Designing a nanobody against an SCP domain-containing protein from Mucorineae

How can one binder cover greasy side chains while also satisfying the polar groups between them? This site on an SCP domain-containing protein from Mucorineae poses that problem: a helix mixes aliphatic and amide side chains, a loop presents prolines and a valine, and polar strand residues lie nearby. All structures and binding changes here are computational predictions, unconfirmed by measurement.

Target: MLKSIVSTFAVLFWVATQAQPLDKRAIPSNSDIQTILNVHNTFRARHSSPPLVWNATLANFANQWTLRCQFAHSGGPYGENLALRTANWNATVSAWYNEVSLYDYNNPGFSSSTGHFTQVVWKDTTQVGCAVTSCPNLNGNFYACEYSPRGNVIWGGTDPNRFFRTNVLPPRT

Starting nanobody: EVQLVESGGGLVQAGGSLRLSCVASGITVSNKPLAWYRQPPGNERDWVATITKYGTYYADSVKGRFTVSRDNAKNTLYLQMNSLEPEDTATYYCWDYDNKIWGQGTLVTVSS

This is the structural model for those sequences.
């Protein structure tokens, strides 16, 4: 008389879901970084401004800001350009630059209609970092770039626009 | 502490060549954004060239004549300057974008 006991062990494989590497990157891929820099630096060269270089601290700041999905300036210590619902980084940076058509070099200064352009070409700005977040509540992509040293500086003395004259030069022909 | 030390400046005839060196300590130059600037006598410091991990960039006045490069093994940034003109006379500085430090500079004098 032979009794076979077949125990079916359901071995519960605890698959530790590896914490996916936190994609902290609402920050751009290396390809997007190259696009952001190439488009900025093409426009900056037109205006006799040195190239921007990438800064990961600025990019992380932009990332943390866009992740909030609140379309407003951060109030942070950097220069800042924002965009909503543009198609890609080339389109985004180009839209900021295209305010150039409204800028009067004979009357330099800050204007809300030209402030993105003046930051893009600001001569003393040396570094940039950017991010984008898909924001369902904003029905689109929220783009931010952070710039250091910040542009659009208004001097508090008797010549408030002197920094615009030295930092926003006319295009080279 | 981070230090940048330029060398290789001197007197050269127009049409000549020089290679400037910037030796870094306290950082590695590999993949770092670094630049050369120059200050002509009595003038502001002007941008000359930038190297990043994504490429190199040059001011229009030096494009085709100057080449920025680095040697990671020697932790050194270079500026090869060819076809020198009297307008290239300046003190040349290297710049570290991330640490915001300058070297002490090296003087280049181009005589006609």

Residues are numbered sequentially along each chain, not by an antibody scheme. Each step changes the current lead, initially the starting nanobody, and is judged against it.

Step 1. Binder K100, in CDR3, only grazes target Q127. Is binding diminished in the K100T variant? Prediction: yes, greatly. The variant cannot be placed reliably on the target. So faint a contact hardly explains this, though lysine's length or charge may matter.

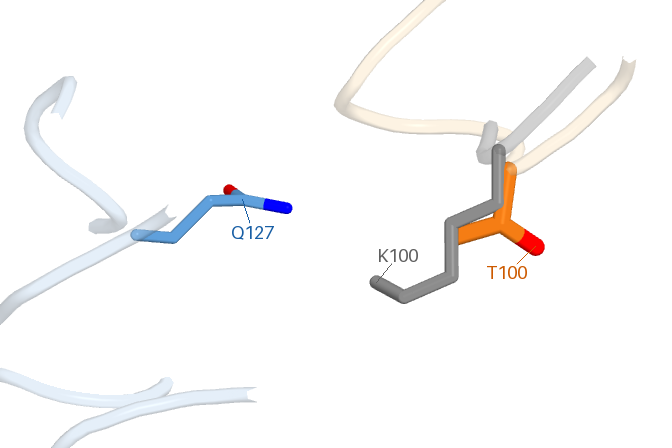
K100T beside target Q127, with the old side chain gray, the new one orange and target residues blue. Each close-up shows one of several predicted models, with close polar atoms joined by dashes; the text goes by what most predictions agree on, which may be fewer bonds.

Step 2. In the binder's CDR2, T52 rests on target V53, Y54 on target I33, Q34 and L37, and Y57 on target N41 and P51. Is the combination T52Y, Y54Q and Y57L expected to enhance or reduce affinity? Prediction: to reduce it. No dependable binding geometry emerges. Losing two aromatic rings may be costly, but the three effects cannot be separated.

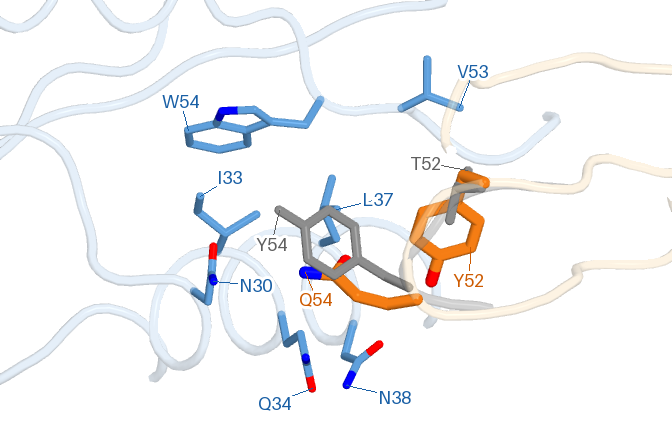
Y54Q and T52Y overlaid on the lead's pose, near target I33, Q34, L37 and V53.

Step 3. Binder Y97, in CDR3, lies against target V53, T126 and Q127. If you tried Y97N, what would you anticipate? Prediction: a steep decline in binding. The pose becomes uncertain, probably because a small amide cannot span both loop and strand as the ring does.

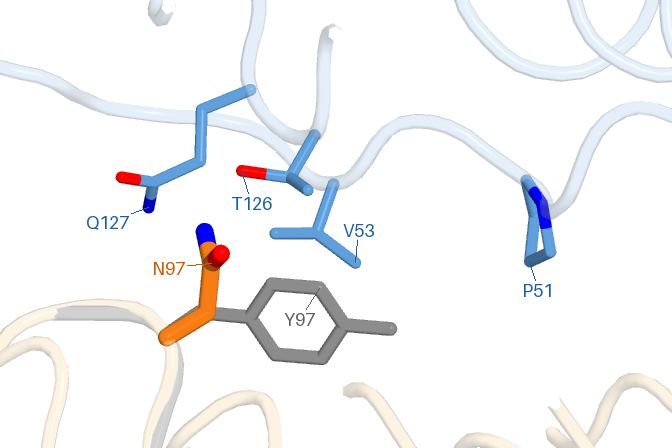
Y97N overlaid on the lead's pose, near target V53, T126 and Q127.

Step 4. Binder Y57 bridges the target's helix at N41 and its loop at P51. Is the Y57T variant a stronger or weaker binder than the current lead? Prediction: much weaker, with no trustworthy placement. Aromatic rings stack well against proline, and threonine presumably lacks both the face and the reach.

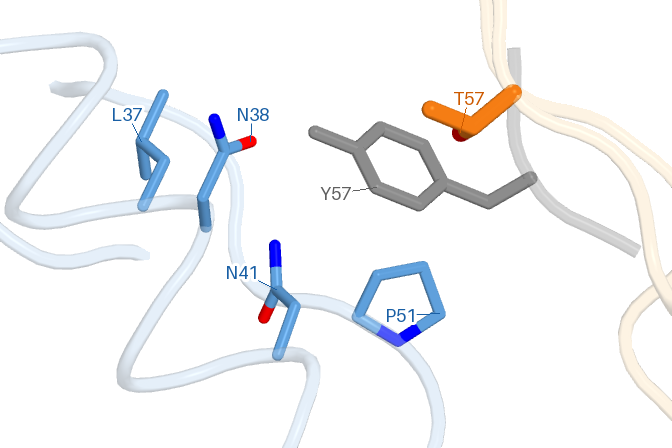
Y57T near target N41 and P51.

Step 5. Binder T50, in CDR2, touches target P51. Good or bad for binding: T50L? Prediction: very bad. The model settles on no clear complex. Leucine adds bulk and removes a hydroxyl, so the space beside this proline may be tight.

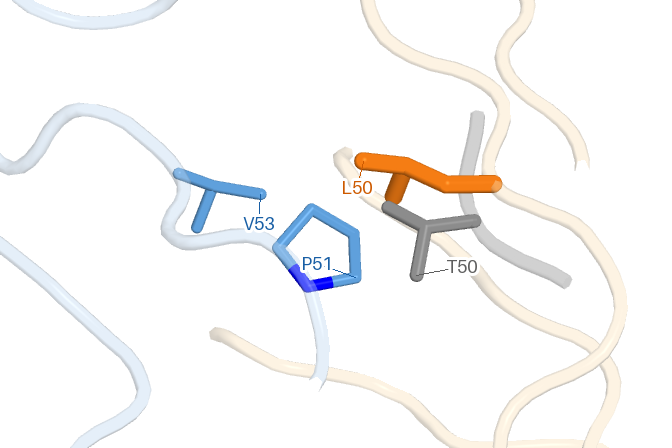
T50L near target P51 and V53.

Step 6. Binder P33, in CDR1, sits against target V53, while binder T50 and Y57 share target P51. Is a variant with P33T, T50R and Y57Q worth pursuing? Prediction: no, it binds far worse, and its position is unresolved. Polar groups may suit this nonpolar loop poorly, though no single change can be blamed.

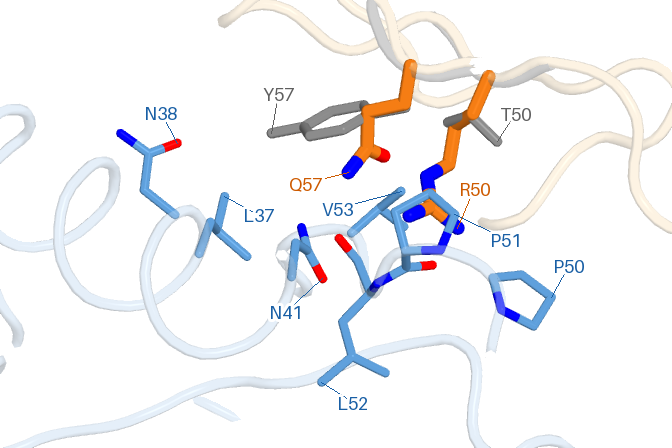
T50R and Y57Q overlaid on the lead's pose, near target N41, P51 and V53.

Step 7. Binder Y54 covers I33, Q34 and L37 on the target's helix. Does Y54H diminish binding? Prediction: yes, sharply, leaving no credible pose. Histidine keeps a ring, but a smaller, more polar one that likely shields the aliphatic patch less well.

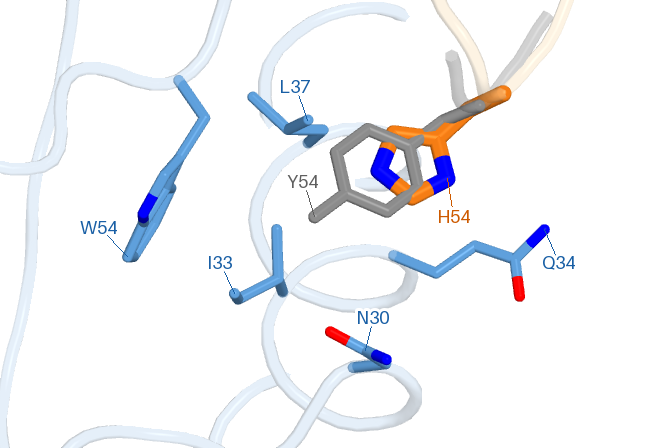
Y54H facing target I33, Q34 and L37.

Step 8. Binder T50 meets target P51, binder Y57 meets target P51 and N41, and binder K100 brushes target Q127. Should T50M, Y57S and K100H together raise or lower affinity? Prediction: lower it greatly. The new contacts cannot be read with confidence. Each position has already proved sensitive alone, so any could be responsible.

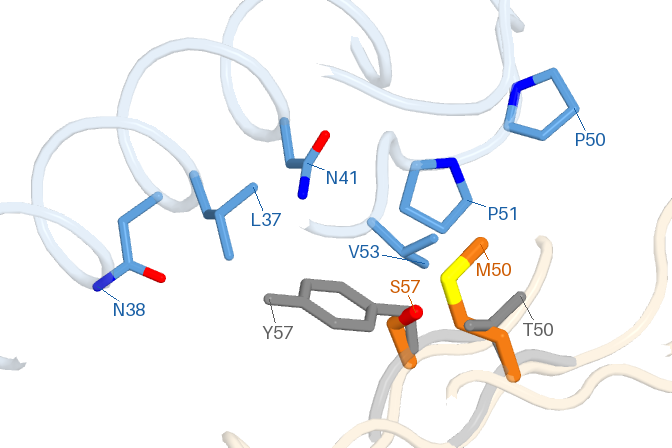
Y57S and T50M overlaid on the lead's pose, near target N41, P50 and P51.

Step 9. Binder Y54 has two aliphatic neighbors on the target, I33 and L37, alongside Q34. What would you anticipate from Y54L? Prediction: a decline in binding, milder than with histidine, and again an uncertain pose. Nonpolar character seems to help here without replacing tyrosine's broad surface.

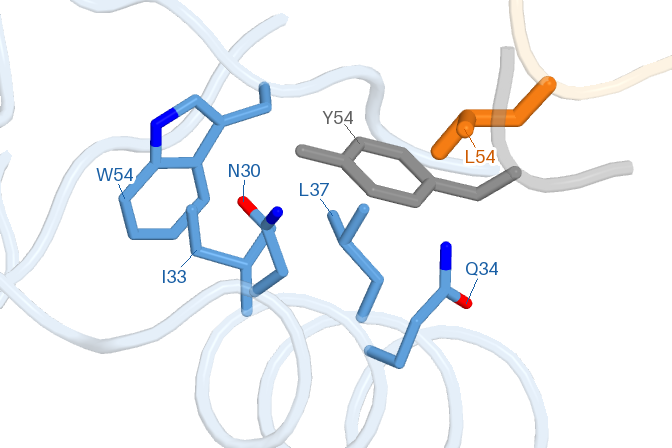
Y54L facing target I33, Q34 and L37.

Step 10. Binder T56, in CDR2, makes no lasting contact with the target. Does T56I give a stronger or weaker binder? Prediction: a much stronger one, which becomes the current lead. I56 also stays clear of the target, but binder Y54 now reaches target W54 and binder Y57 hydrogen-bonds to target N41. Binder D60 loses its packing against target R172 while keeping their salt bridge. The gain looks indirect: isoleucine may settle the loop carrying both tyrosines.

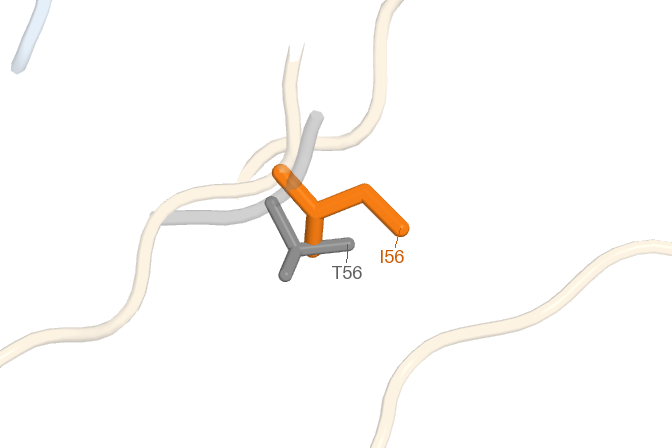
T56I, with no target residue close enough to be drawn.

Step 11. Binder Y57 now hydrogen-bonds to target N41 besides resting against it and target P51. Good or bad for binding: Y57G? Prediction: very bad, with no well-defined complex. Glycine removes the whole side chain and may also loosen the backbone.

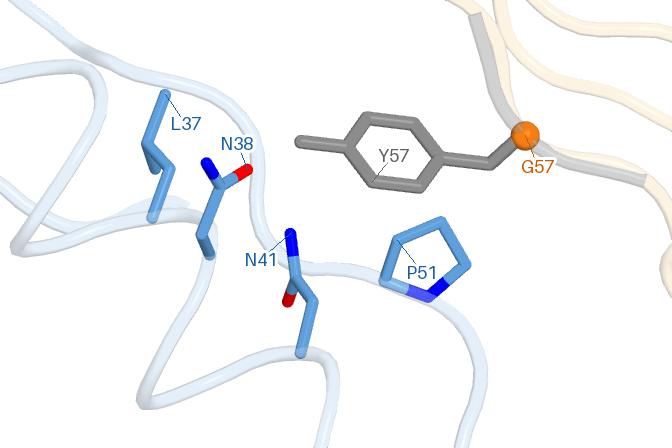
Y57G overlaid on the lead's pose, near target N41 and P51.

Step 12. Binder Y97 still spans target V53, T126 and Q127. Is Y97L worth pursuing? Prediction: no, binding is far worse and the placement doubtful. Since both leucine and asparagine fall short, the ring's size and flatness probably matter more than greasiness alone.

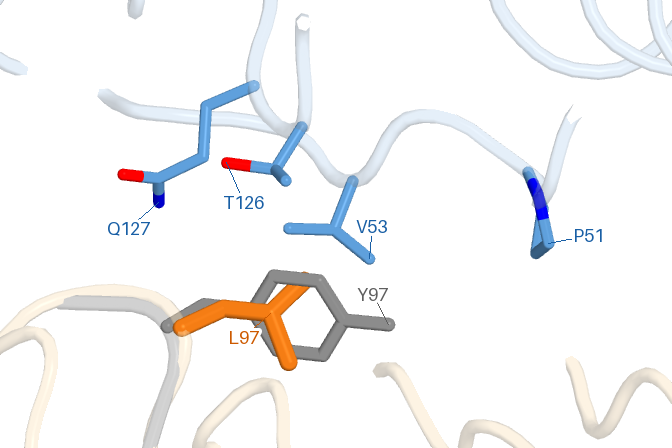
Y97L overlaid on the lead's pose, near target V53, T126 and Q127.

Step 13. Binder P33 and T52 flank target V53, and binder Y57 engages target N41 and P51. Do P33I, T52I and Y57L together diminish binding? Prediction: yes, severely. No convincing arrangement is found. The isoleucines may crowd the valine, and leucine cannot make tyrosine's hydrogen bond, but the causes are entangled.

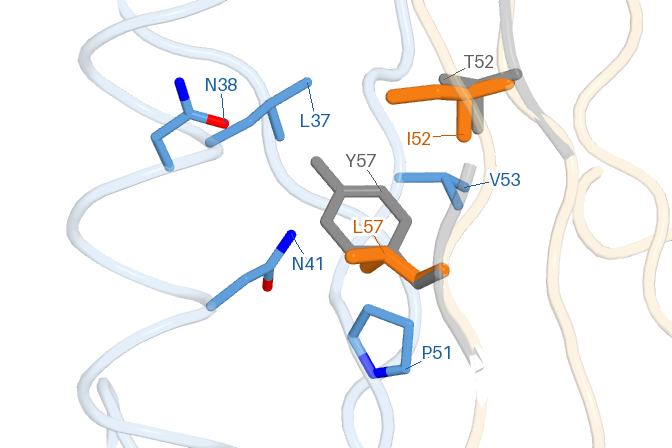
Y57L and T52I overlaid on the lead's pose, near target N41, P51 and V53.

Step 14. Binder K32 in CDR1 and N99 in CDR3 have no persistent target contacts, and binder K100 skims target Q127 and S148. Is the set K32R, N99R and K100R expected to enhance or reduce affinity? Prediction: to enhance it, and all three enter the current lead. R100 hydrogen-bonds to target S148 and leans on target P149, while R32 and R99 remain unengaged. Arginine's long reach and flat, hydrogen-donating tip could explain the gain, but no variant isolates K100R.

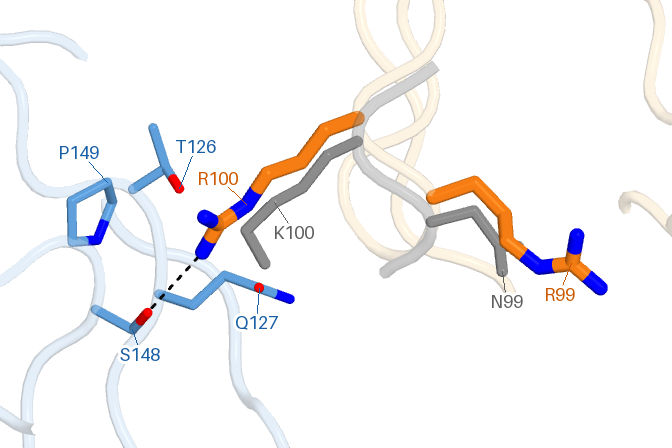
K100R and N99R, with target Q127, S148 and P149.

Step 15. Binder T52 touches only target V53. If you tried T52Q, what would you anticipate? Prediction: an improvement in binding, so this becomes the current lead. Q52 keeps the valine contact and hydrogen-bonds to the backbone of target L52 and W54. Its amide can both donate and accept, which likely suits the loop's exposed main chain in a way that tyrosine and isoleucine cannot.

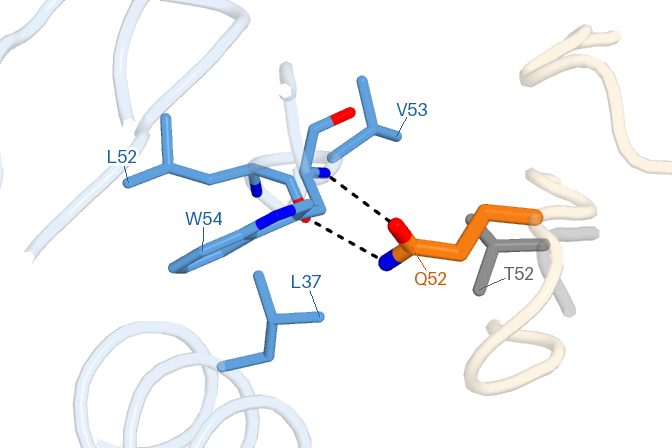
T52Q beside target L52, V53 and W54.

Step 16. Binder Y54 covers target I33, Q34, L37 and W54, binder Y57 holds target N41 and P51, and binder R100 meets target S148 and P149. Do Y54Q, Y57W and R100I make a stronger or weaker binder? Prediction: a far weaker one, whose docking is unclear. Three sets of contacts are disturbed at once, so tryptophan's own effect remains unknown.

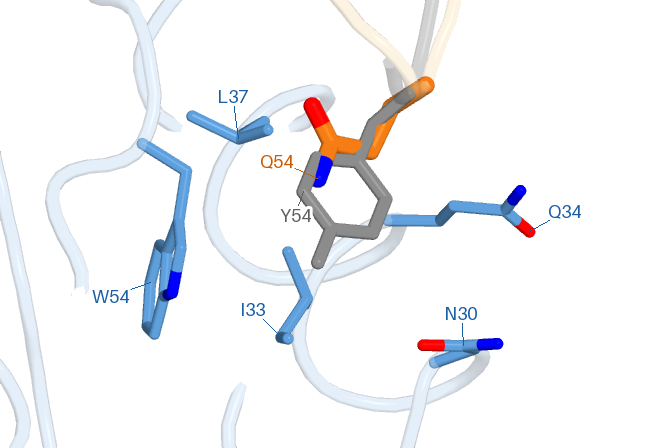
Y54Q overlaid on the lead's pose, near target I33, Q34, L37 and W54.

Step 17. Binder P33 nestles against target V53. Good or bad for binding: P33V? Prediction: very bad, and the pose is no longer secure. Valine is similarly small and nonpolar, so proline's particular shape or its restraint on the backbone may be what counts.

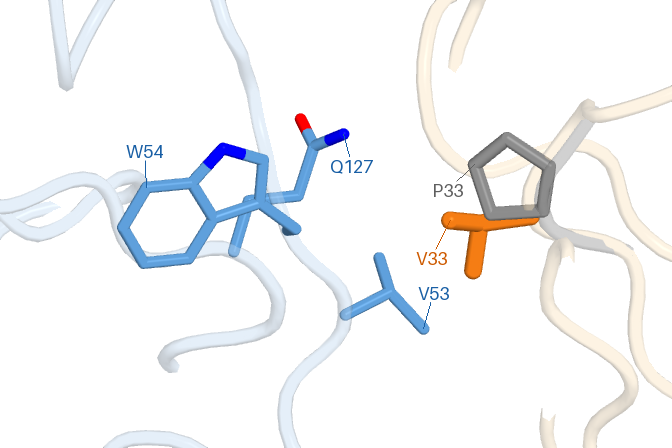
P33V overlaid on the lead's pose, near target V53.

Step 18. Binder Y57 contacts target N41 and P51, binder Y97 contacts target V53, T126 and Q127, and binder D98 hydrogen-bonds to that same Q127. Is a variant with Y57K, Y97F and D98Q worth pursuing? Prediction: no, it binds far worse. F97 keeps the ring's contacts and adds a backbone hydrogen bond to target Q127. However, K57 retains only target P51, Q98 merely brushes target Q127, and binder T50 leaves target P51. These losses probably outweigh the new bond, though no change is isolated.

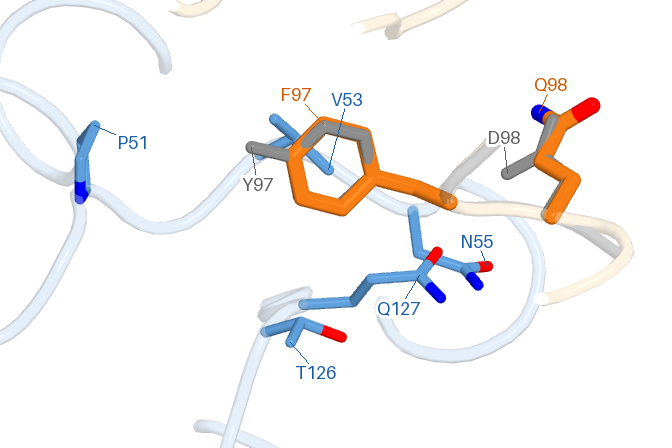
Y97F and D98Q near target V53, T126 and Q127.

The best design overall comes from step 15 and carries K32R, T52Q, T56I, N99R and K100R. It is predicted to bind far better than the start, with a confidently modelled interface.

Final nanobody: EVQLVESGGGLVQAGGSLRLSCVASGITVSNRPLAWYRQPPGNERDWVATIQKYGIYYADSVKGRFTVSRDNAKNTLYLQMNSLEPEDTATYYCWDYDRRIWGQGTLVTVSS

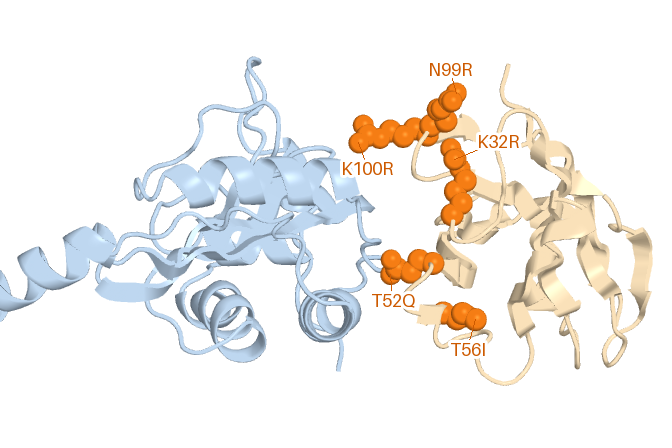
The final complex, with the target pale blue, the binder pale orange and side chains that differ from the start as orange spheres.

What does this target want? The predictions favor broad aromatic side chains at three binder positions: Y54 over the target's helix, Y57 between target N41 and P51, and Y97 across target V53, T126 and Q127. Against the target's loop they favor compact binder residues, P33 and T50, with Q52 bonding to the backbone. Isoleucine at binder position 56 appears to help from outside the interface.

At the polar edges, the favored design has binder D98 bonded to target Q127 and binder R100 to target S148, though neither is tested alone. Binder framework residues W47, against target P50 and P51, and D60, paired with target R172, contribute contacts but are never varied. The predictions argue against replacing the tyrosines with smaller residues, enlarging binder position 50, giving up the proline at 33 or shortening the basic side chain at 100.